A binder for this site on the nucleotidyltransferase domain-containing protein from Chloroflexota faces a mixed surface. Aromatic and aliphatic side chains, which favor burial, lie beside acidic and basic groups, which are costly to take out of water without a polar partner.

Target sequence: MDSQTQPAVLAESEVALAAARERKQMLEQELDRFVKILVEQENPELILIFGSLVTGEIHEWSDIDLVVVQETELPFMKRLHHLRGLLQPQVGVDLLCYTPDEFDQMARERIFFKHEILGKGVVVYERGNPTMAGLRAGRLAHSRTRTH

Starting binder sequence: KEKKKKKKKKRFKEQAKDMLEYLRDRIKRFPGLNEEEREELEKIIEKLMEELEKFIEKNYGSKNAFPKAQERFFIIMRKIRPEAHKRLKRRRLQ

Folding the sequences together gives this model.
Amino acid sequence: MDSQTQPAVLAESEVALAAARERKQMLEQELDRFVKILVEQENPELILIFGSLVTGEIHEWSDIDLVVVQETELPFMKRLHHLRGLLQPQVGVDLLCYTPDEFDQMARERIFFKHEILGKGVVVYERGNPTMAGLRAGRLAHSRTRTH
Amino acid sequence: KEKKKKKKKKRFKEQAKDMLEYLRDRIKRFPGLNEEEREELEKIIEKLMEELEKFIEKNYGSKNAFPKAQERFFIIMRKIRPEAHKRLKRRRLQ
């Protein structure tokens, strides 16, 4: 095994790791900013992340995958436009917004949603949960990165 | 009954159109791709968008049509990034 990982391959891996580290830091800062704005201005019930910030598989093109659960009268796609306008992301963001009823329905009825979001996602904010009030994306991301 | 069905049909079609426009814009504005890579991604995703459009046209008015459309939208949205990253990775290795 080691004889197949030549110095050029290792150097490429080191460059990729450095880029991933920079990207991770950028994503963590943006996520912290998003959560603060959402909590202050939207009063969400729940905010989750999934994808690379949770798995720790971060590279220079990695984005934030964000699910917001909140009451809203807006149609599904109008919610995305509204929240993107509010957050003004400086990194790529895949953003979804469900009402609590829609979230519960998707969790019960859609196996892909249950598996990808609930099974692999991490809650970063939950209304009325003092344990979650201090959570930050940076702490969650550092914990996952250490195990690699 | 007829008025409620008309409103539901209009709302479903409007939201479906918004879904398609969002996916097309996502591809157009995806950062880092060159022209050839963007065209390749558009072809791959366009097939999925055509299937979503046909599903919407065939199923508006059914009880579970919109939750199913939302799931298909989510699946398609999740495919854009891996396909784009694959092309960016390929170019870097060249």

All structures and outcomes here are computational predictions, with no experimental measurement behind them. At the start, binder helix 1 lies against target Phe76, Met77 and Leu80. Binder helix 3 runs past target Phe112, Leu96 and Phe50, crosses the acidic cluster of Asp63, Asp65 and Asp94, and ends near Glu60 and Trp61. Each step applies script-chosen edits to the incumbent, the best design so far. Edit names always refer to binder residues.

Step 1 is p.Arg92Asn, at the end of helix 3, where the arginine forms a salt bridge with target Glu60. Predicted effect: neutral for binding, so the incumbent stays. The asparagine has no lasting contact, and binder His85 loses its hydrogen bond to the backbone of target Trp61. Neither interaction seems to contribute much.

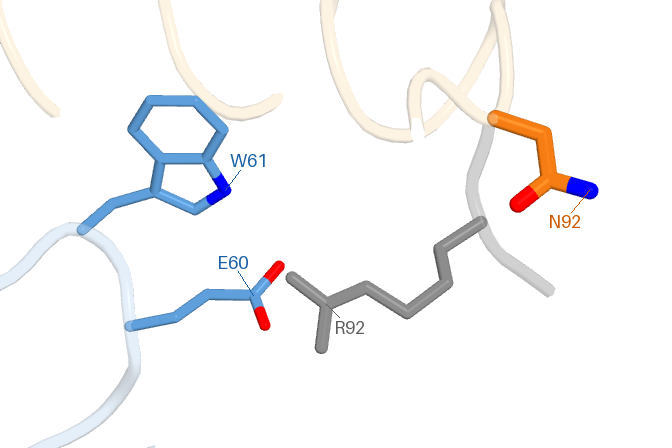
Close-up of p.Arg92Asn with target Glu60 and Trp61; in close-ups the old side chain is gray, the new one orange and target residues blue. In every panel, a dashed line is a polar contact in that particular model; the description keeps to bonds found in a majority of the models.

Step 2, p.Ile75Ala, trims a helix 3 side chain that rests on target Phe112. If the binder takes on this edit, its engagement with the target will likely be preserved, and the incumbent is unchanged. Alanine no longer reaches the ring, and binder His85 again loses its hydrogen bond. The isoleucine's packing appears dispensable.

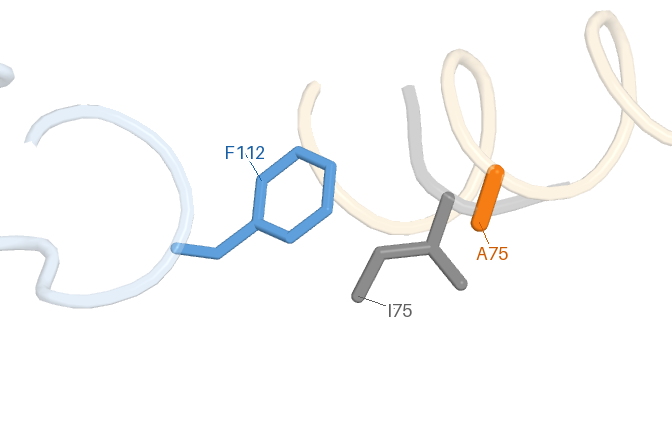
The p.Ile75Ala edit beside target Phe112.

Step 3 combines p.Glu39Lys + p.Arg78Met + p.Arg92Ala. Binder Glu39, in helix 2, has no regular target partner; Arg78, in helix 3, touches target Phe50 and pairs with Asp65 and Asp94; binder Arg92 pairs with target Glu60. The variant is predicted to bind about as well and is not adopted. Lys39 and Ala92 hold no contacts, Met78 keeps only the packing on target Phe50, and the binder's His85 hydrogen bond goes. Binder Arg26 and Arg81 may suffice to serve the acidic cluster.

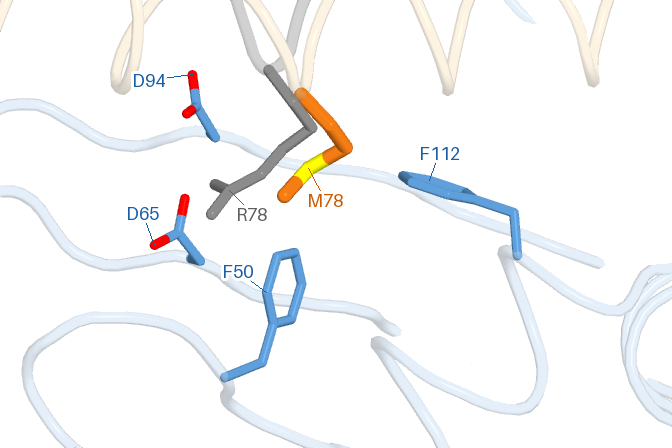
The p.Arg78Met edit with target Phe50, Asp65, Asp94 and Phe112.

Step 4 is p.Met19Tyr + p.Phe73Val + p.Ile75Leu. Binder Met19 (helix 1) and Phe73 (helix 3) converge on target Phe76 and Met77, the phenylalanine also reaching Leu80, while binder Ile75 meets target Phe112. The combination greatly weakens predicted binding and is dropped. No reliable bound arrangement emerges. Enlarging one side chain while shrinking its neighbor plausibly spoils a shared hydrophobic surface, though no single edit can be blamed.

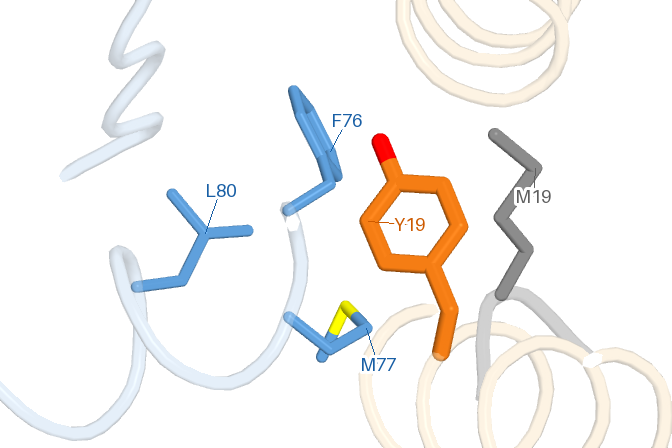
The p.Met19Tyr edit with target Phe76, Met77 and Leu80.

Step 5, p.Tyr22Lys + p.Phe66Trp + p.Leu88Pro, changes a helix 1 tyrosine lying on target Met77 and Leu80, and helix 3 residues lying on target Phe76 and Trp61, respectively. Predicted effect: strongly unfavorable for binding; the incumbent stays. The variant cannot be placed on the target with confidence. Proline may break the helix, tryptophan may crowd its surroundings, or lysine may sit poorly near target Arg84.

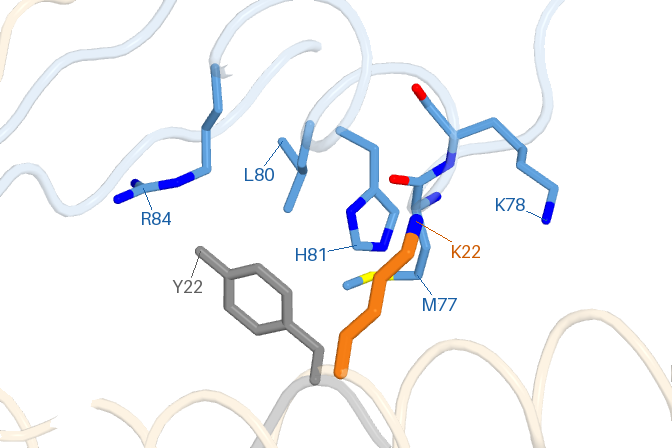
The p.Tyr22Lys edit, with the variant laid onto the earlier design's pose, beside target Met77, Lys78, Leu80, His81 and Arg84.

Step 6, p.Tyr22Glu, changes only the tyrosine that covers target Met77 and Leu80. Engagement is expected to be preserved, and the edit is not carried forward. Glutamate still touches target Met77 and trades Leu80 for a salt bridge with Arg84. Binder Arg78 switches from target Asp65 to Glu116, and binder His85 loses its hydrogen bond. The new charge pairing may offset the lost packing.

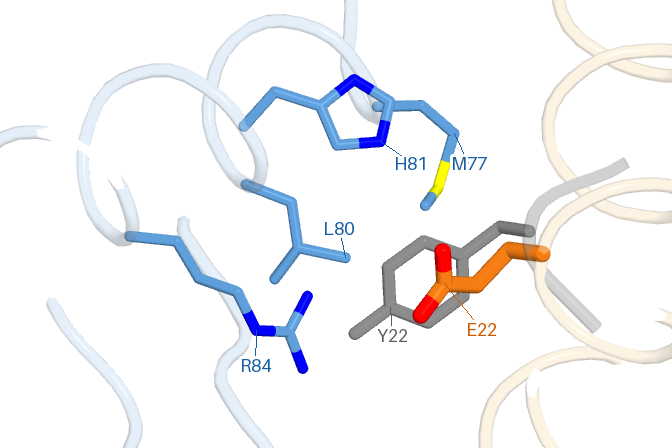
The p.Tyr22Glu edit with target Met77, Leu80, His81 and Arg84.

Step 7 is p.Leu88Phe, late in helix 3, where leucine leans on target Trp61. The variant is modelled as binding about as well, leaving the incumbent in place. Phenylalanine meets the same ring, while the hydrogen bond from binder His85 disappears. An aromatic partner apparently offers little over an aliphatic one here.

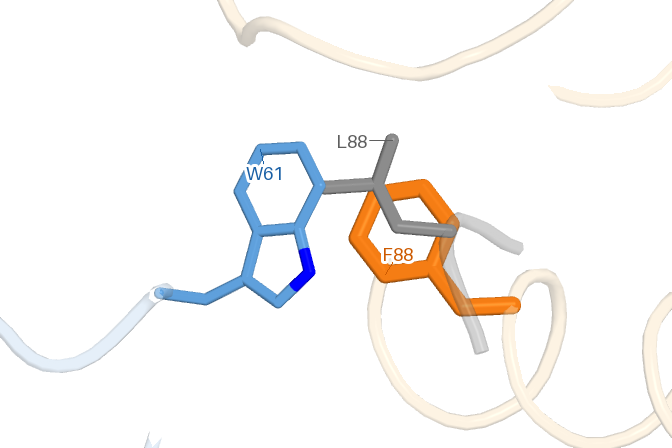
The p.Leu88Phe edit beside target Trp61.

Step 8, p.Arg92Leu, returns to the arginine paired with target Glu60. It has essentially no effect on predicted binding and is not kept. Leucine finds no stable partner, and binder His85 loses its hydrogen bond. Farther along the helix, binder Pro67, Lys68 and Glu71 gain contacts with target Gln105, Arg110 and Met106, respectively. The terminal salt bridge again looks optional, perhaps because water competes for it.

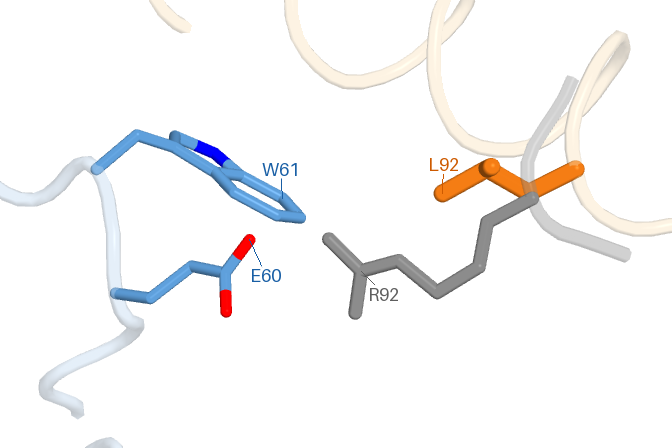
The p.Arg92Leu edit with target Glu60 and Trp61.

Step 9, p.Tyr22Trp, enlarges the helix 1 ring that sits on target Met77 and Leu80. Predicted effect: favorable for binding, and the variant becomes the incumbent. Tryptophan retains those contacts and extends to target His81 and Arg84. Its broad indole probably covers more of this target helix than tyrosine or glutamate can.

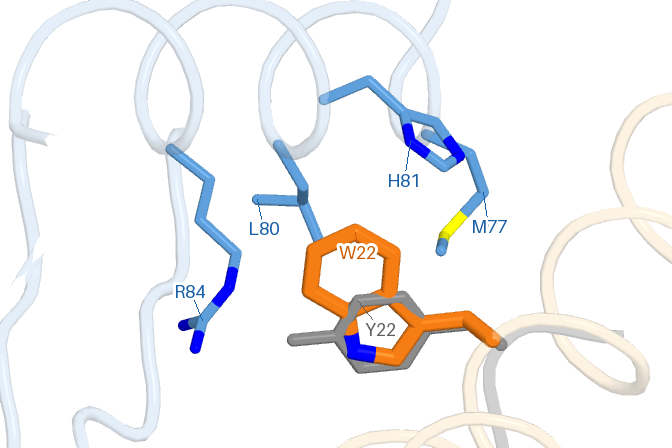
The p.Tyr22Trp edit with target Met77, Leu80, His81 and Arg84.

Step 10 is p.Met77Arg. The binder's own Met77, in helix 3, lies against target Asp94 and Leu96. With this edit, engagement is expected to be impaired, so the incumbent stands. Arginine keeps those neighbors, forms a salt bridge with target Asp94, and touches Leu95 and hydrogen-bonds to its backbone. Binder Pro67 and Gln70 gain target Gln105 and Met106, respectively, but binder Trp22 loses target His81 and binder Phe73 loses target Leu80. Accommodating the long, charged side chain may disturb packing worth more than the new bonds.

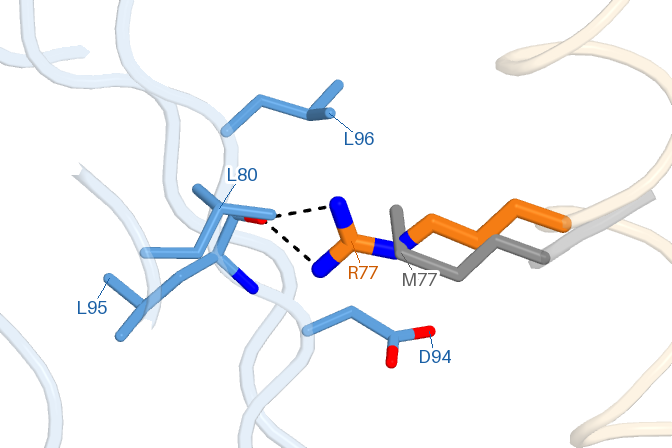
The p.Met77Arg edit with target Leu80, Asp94, Leu95 and Leu96.

Step 11 combines p.Gln15Ile + p.Pro67Gly + p.Met77His. Binder Gln15, in helix 1, touches target Pro75 and hydrogen-bonds to the Phe76 backbone; binder Pro67 grazes target Gln105 and Met106; binder Met77 meets target Asp94 and Leu96. The variant is predicted to bind worse and is set aside. Isoleucine only brushes target Met77, glycine has no lasting contact, and histidine retains just target Asp94. The lost hydrogen bond, reduced packing or a floppier start to helix 3 could each contribute.

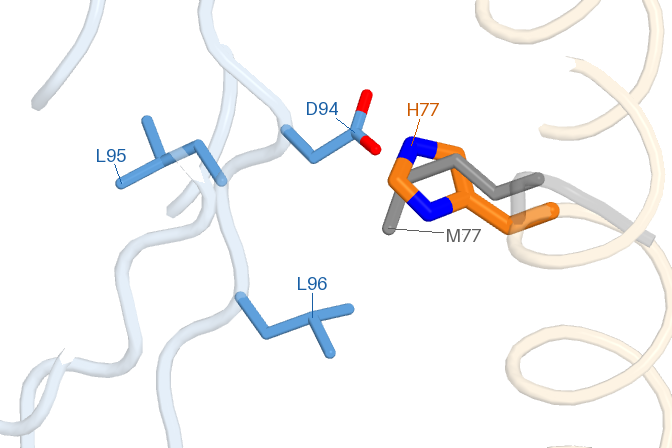
The p.Met77His edit with target Asp94, Leu95 and Leu96.

Step 12, p.Met77Gln, puts an amide in place of the methionine next to target Asp94 and Leu96. It improves predicted binding and joins Trp22 in the incumbent. Glutamine touches only target Asp94, and binder Lys68 now lies near the similarly charged target Arg110, so the contacts do not explain the gain. Possibly a neutral, flexible polar group suits the edge of the acidic cluster without arginine's length or histidine's rigid ring.

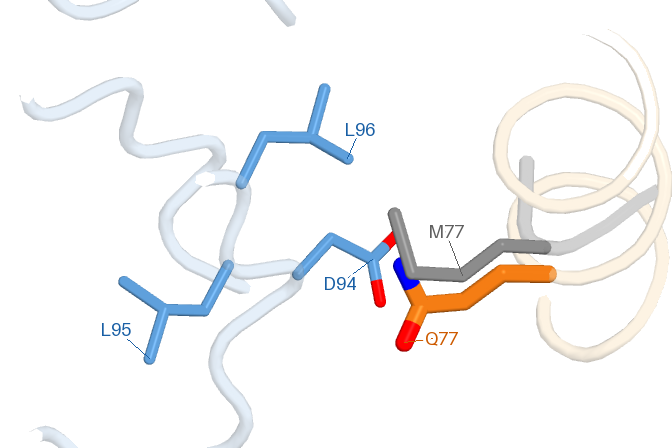
The p.Met77Gln edit with target Asp94, Leu95 and Leu96.

Step 13 is p.Asp18Glu + p.Gly32Arg + p.Gln70Leu. Binder Asp18, in helix 1, touches target Met77 and hydrogen-bonds to His81; binder Gly32 is a loop residue without a regular partner; binder Gln70, in helix 3, meets target Phe76. Predicted effect: unfavorable for binding; the incumbent stays. On the target, glutamate keeps Met77 and swaps His81 for a salt bridge with Lys78, arginine reaches Trp61, and leucine keeps Phe76. Binder Gln15 gains target Pro75, and binder Arg29 bonds to the target Val93 backbone. These gains may be outweighed as binder Asp25 loses its salt bridge to target Arg84 and binder Phe73 leaves target Leu80.

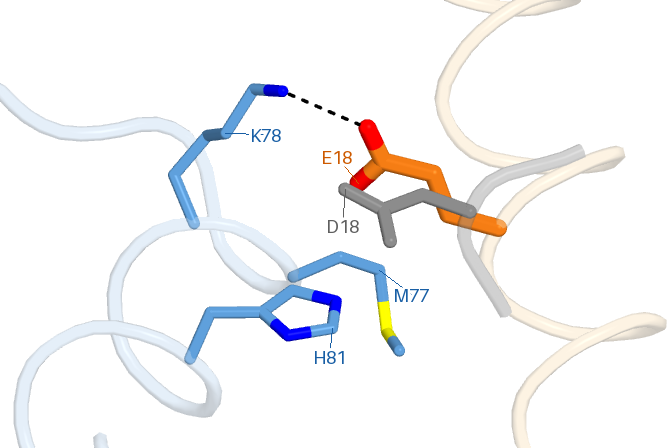
The p.Asp18Glu edit with target Met77, Lys78 and His81.

Step 14, p.Ile75Val + p.Leu88Gly + p.Arg92Leu, alters helix 3 residues that contact target Phe112, Trp61 and Glu60, respectively. If the binder takes these on, its engagement is predicted to be impaired, so they are not kept. Valine holds its contact, glycine scarcely reaches target Trp61, and leucine goes unpartnered, while binder Gln70 gains target Tyr98. Since p.Arg92Leu and p.Ile75Ala are each neutral in the starting design, suspicion falls on glycine, which removes packing and favors helices poorly, but it is not tested alone.

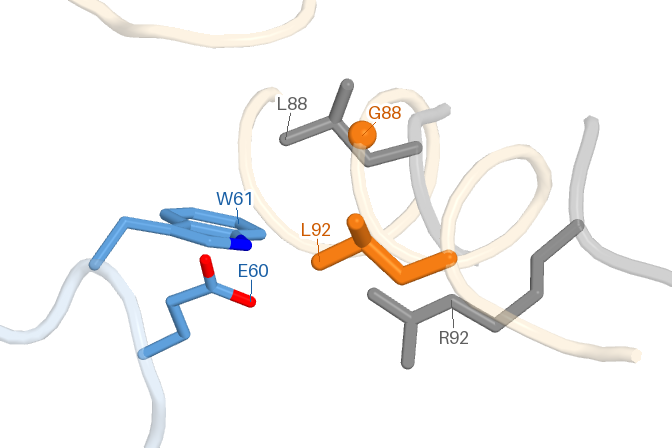
The p.Arg92Leu and p.Leu88Gly edits, with the old binder laid onto the new pose, beside target Glu60 and Trp61.

Step 15 is p.Phe66Tyr + p.Pro67Ile + p.Lys68Met, early in helix 3. The phenylalanine rests on target Phe76, the proline skims target Gln105 and Met106, and the lysine sits near positively charged target Arg110. The variant is predicted to bind better and becomes the incumbent. Tyrosine hydrogen-bonds to the target Phe76 backbone, isoleucine fits against target Glu102, Gln105, Met106 and Arg110, and methionine just brushes that arginine. Binder Gln70 also gains target Tyr98. The hydrogen bond, added packing and relief of repulsion may all help; their shares cannot be separated.

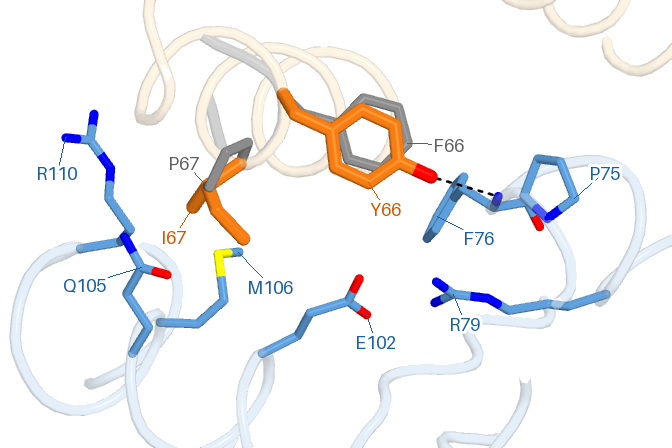
The p.Pro67Ile and p.Phe66Tyr edits with target Pro75, Phe76, Arg79, Glu102, Gln105, Met106 and Arg110.

Step 16 combines p.Glu71Ser + p.Phe74Asn + p.Arg78Lys in helix 3. The glutamate pairs with target Arg110 and touches Met106 and Phe112; the phenylalanine nestles among target Phe50, Leu96, Phe112 and Ile117; the arginine meets target Phe50 and pairs with Asp65. The set weakens predicted binding and is dropped. Serine merely grazes target Met106 and asparagine keeps only Leu96, though lysine retains arginine's partners and adds Asp94. Binder Ile67 and Ile75 lose target Arg110 and Phe112, respectively. Uncovering the hydrophobic patch and losing the glutamate's salt bridge are plausible causes.

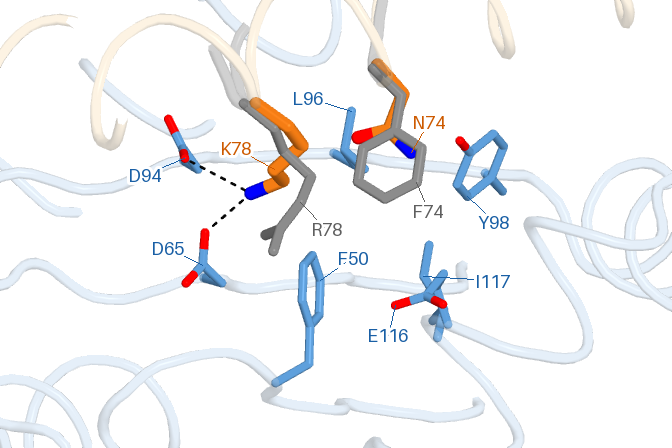
The p.Phe74Asn and p.Arg78Lys edits with target Phe50, Asp65, Asp94, Leu96, Tyr98, Glu116 and Ile117.

Step 17, p.Lys89Arg, changes a late helix 3 residue in glancing contact with target Trp61. Predicted effect: neutral for binding; the incumbent stays. Arginine makes no persistent contact, and binder Arg81 loses its packing against target Asp63 but keeps the salt bridge. A charge-preserving swap at the rim probably matters little.

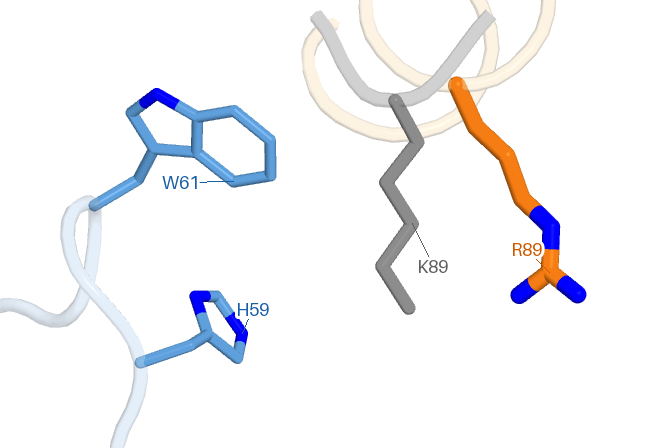
The p.Lys89Arg edit with target His59 and Trp61.

Step 18 is p.Pro31Met + p.Met68Trp + p.Gln70Arg. The loop proline lightly touches target Trp61; in helix 3, the methionine brushes target Arg110 and the glutamine lies against target Phe76 and Tyr98. Engagement is expected to be severely impaired, and the edits are discarded. The modelled complex is too uncertain to show contacts. Crowding, a new positive charge near target Arg79 or a loosened loop could be responsible.

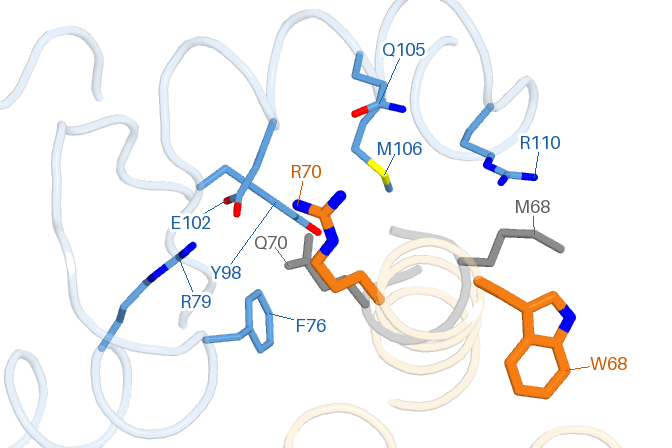
The p.Gln70Arg and p.Met68Trp edits with target Phe76, Arg79, Tyr98, Glu102, Gln105, Met106 and Arg110.

The best design overall is the incumbent from step 15, carrying p.Tyr22Trp + p.Phe66Tyr + p.Pro67Ile + p.Lys68Met + p.Met77Gln. It is predicted to bind far better than the start, with a confidently modelled interface.

Final binder sequence: KEKKKKKKKKRFKEQAKDMLEWLRDRIKRFPGLNEEEREELEKIIEKLMEELEKFIEKNYGSKNAYIMAQERFFIIQRKIRPEAHKRLKRRRLQ

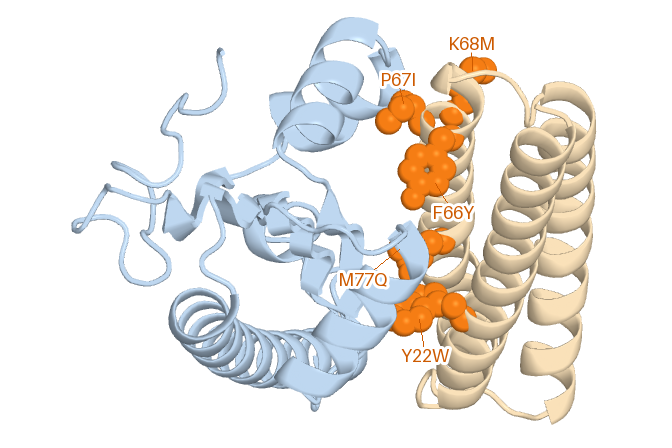
The whole final complex, with the target pale blue, the binder pale orange and side chains that differ from the start as orange spheres.

For this target, the predictions favor large nonpolar side chains over the hydrophobic patches. Binder Met19, Trp22 and Phe73 together cover target Phe76, Met77 and Leu80, and binder Phe74 sits among target Phe50, Leu96, Phe112 and Ile117; only the tryptophan's benefit is isolated. Early in helix 3, binder Tyr66, Ile67 and Met68 are favored as a set, offering a hydrogen bond to backbone, branched packing and no positive charge beside target Arg110, which pairs with binder Glu71.

At the target's acidic cluster, the favored design keeps binder Arg26, Arg78 and Arg81, although Arg78 looks replaceable, and position 77 does better with neutral glutamine than with another arginine. Binder positions 75, 89 and 92 tolerate the single edits tried, and position 88 accepts leucine or phenylalanine. With the caution that combined edits require, the predictions argue against shrinking binder Phe73 or Phe74, placing proline or glycine late in helix 3, and adding bulk at position 68 together with positive charge at 70.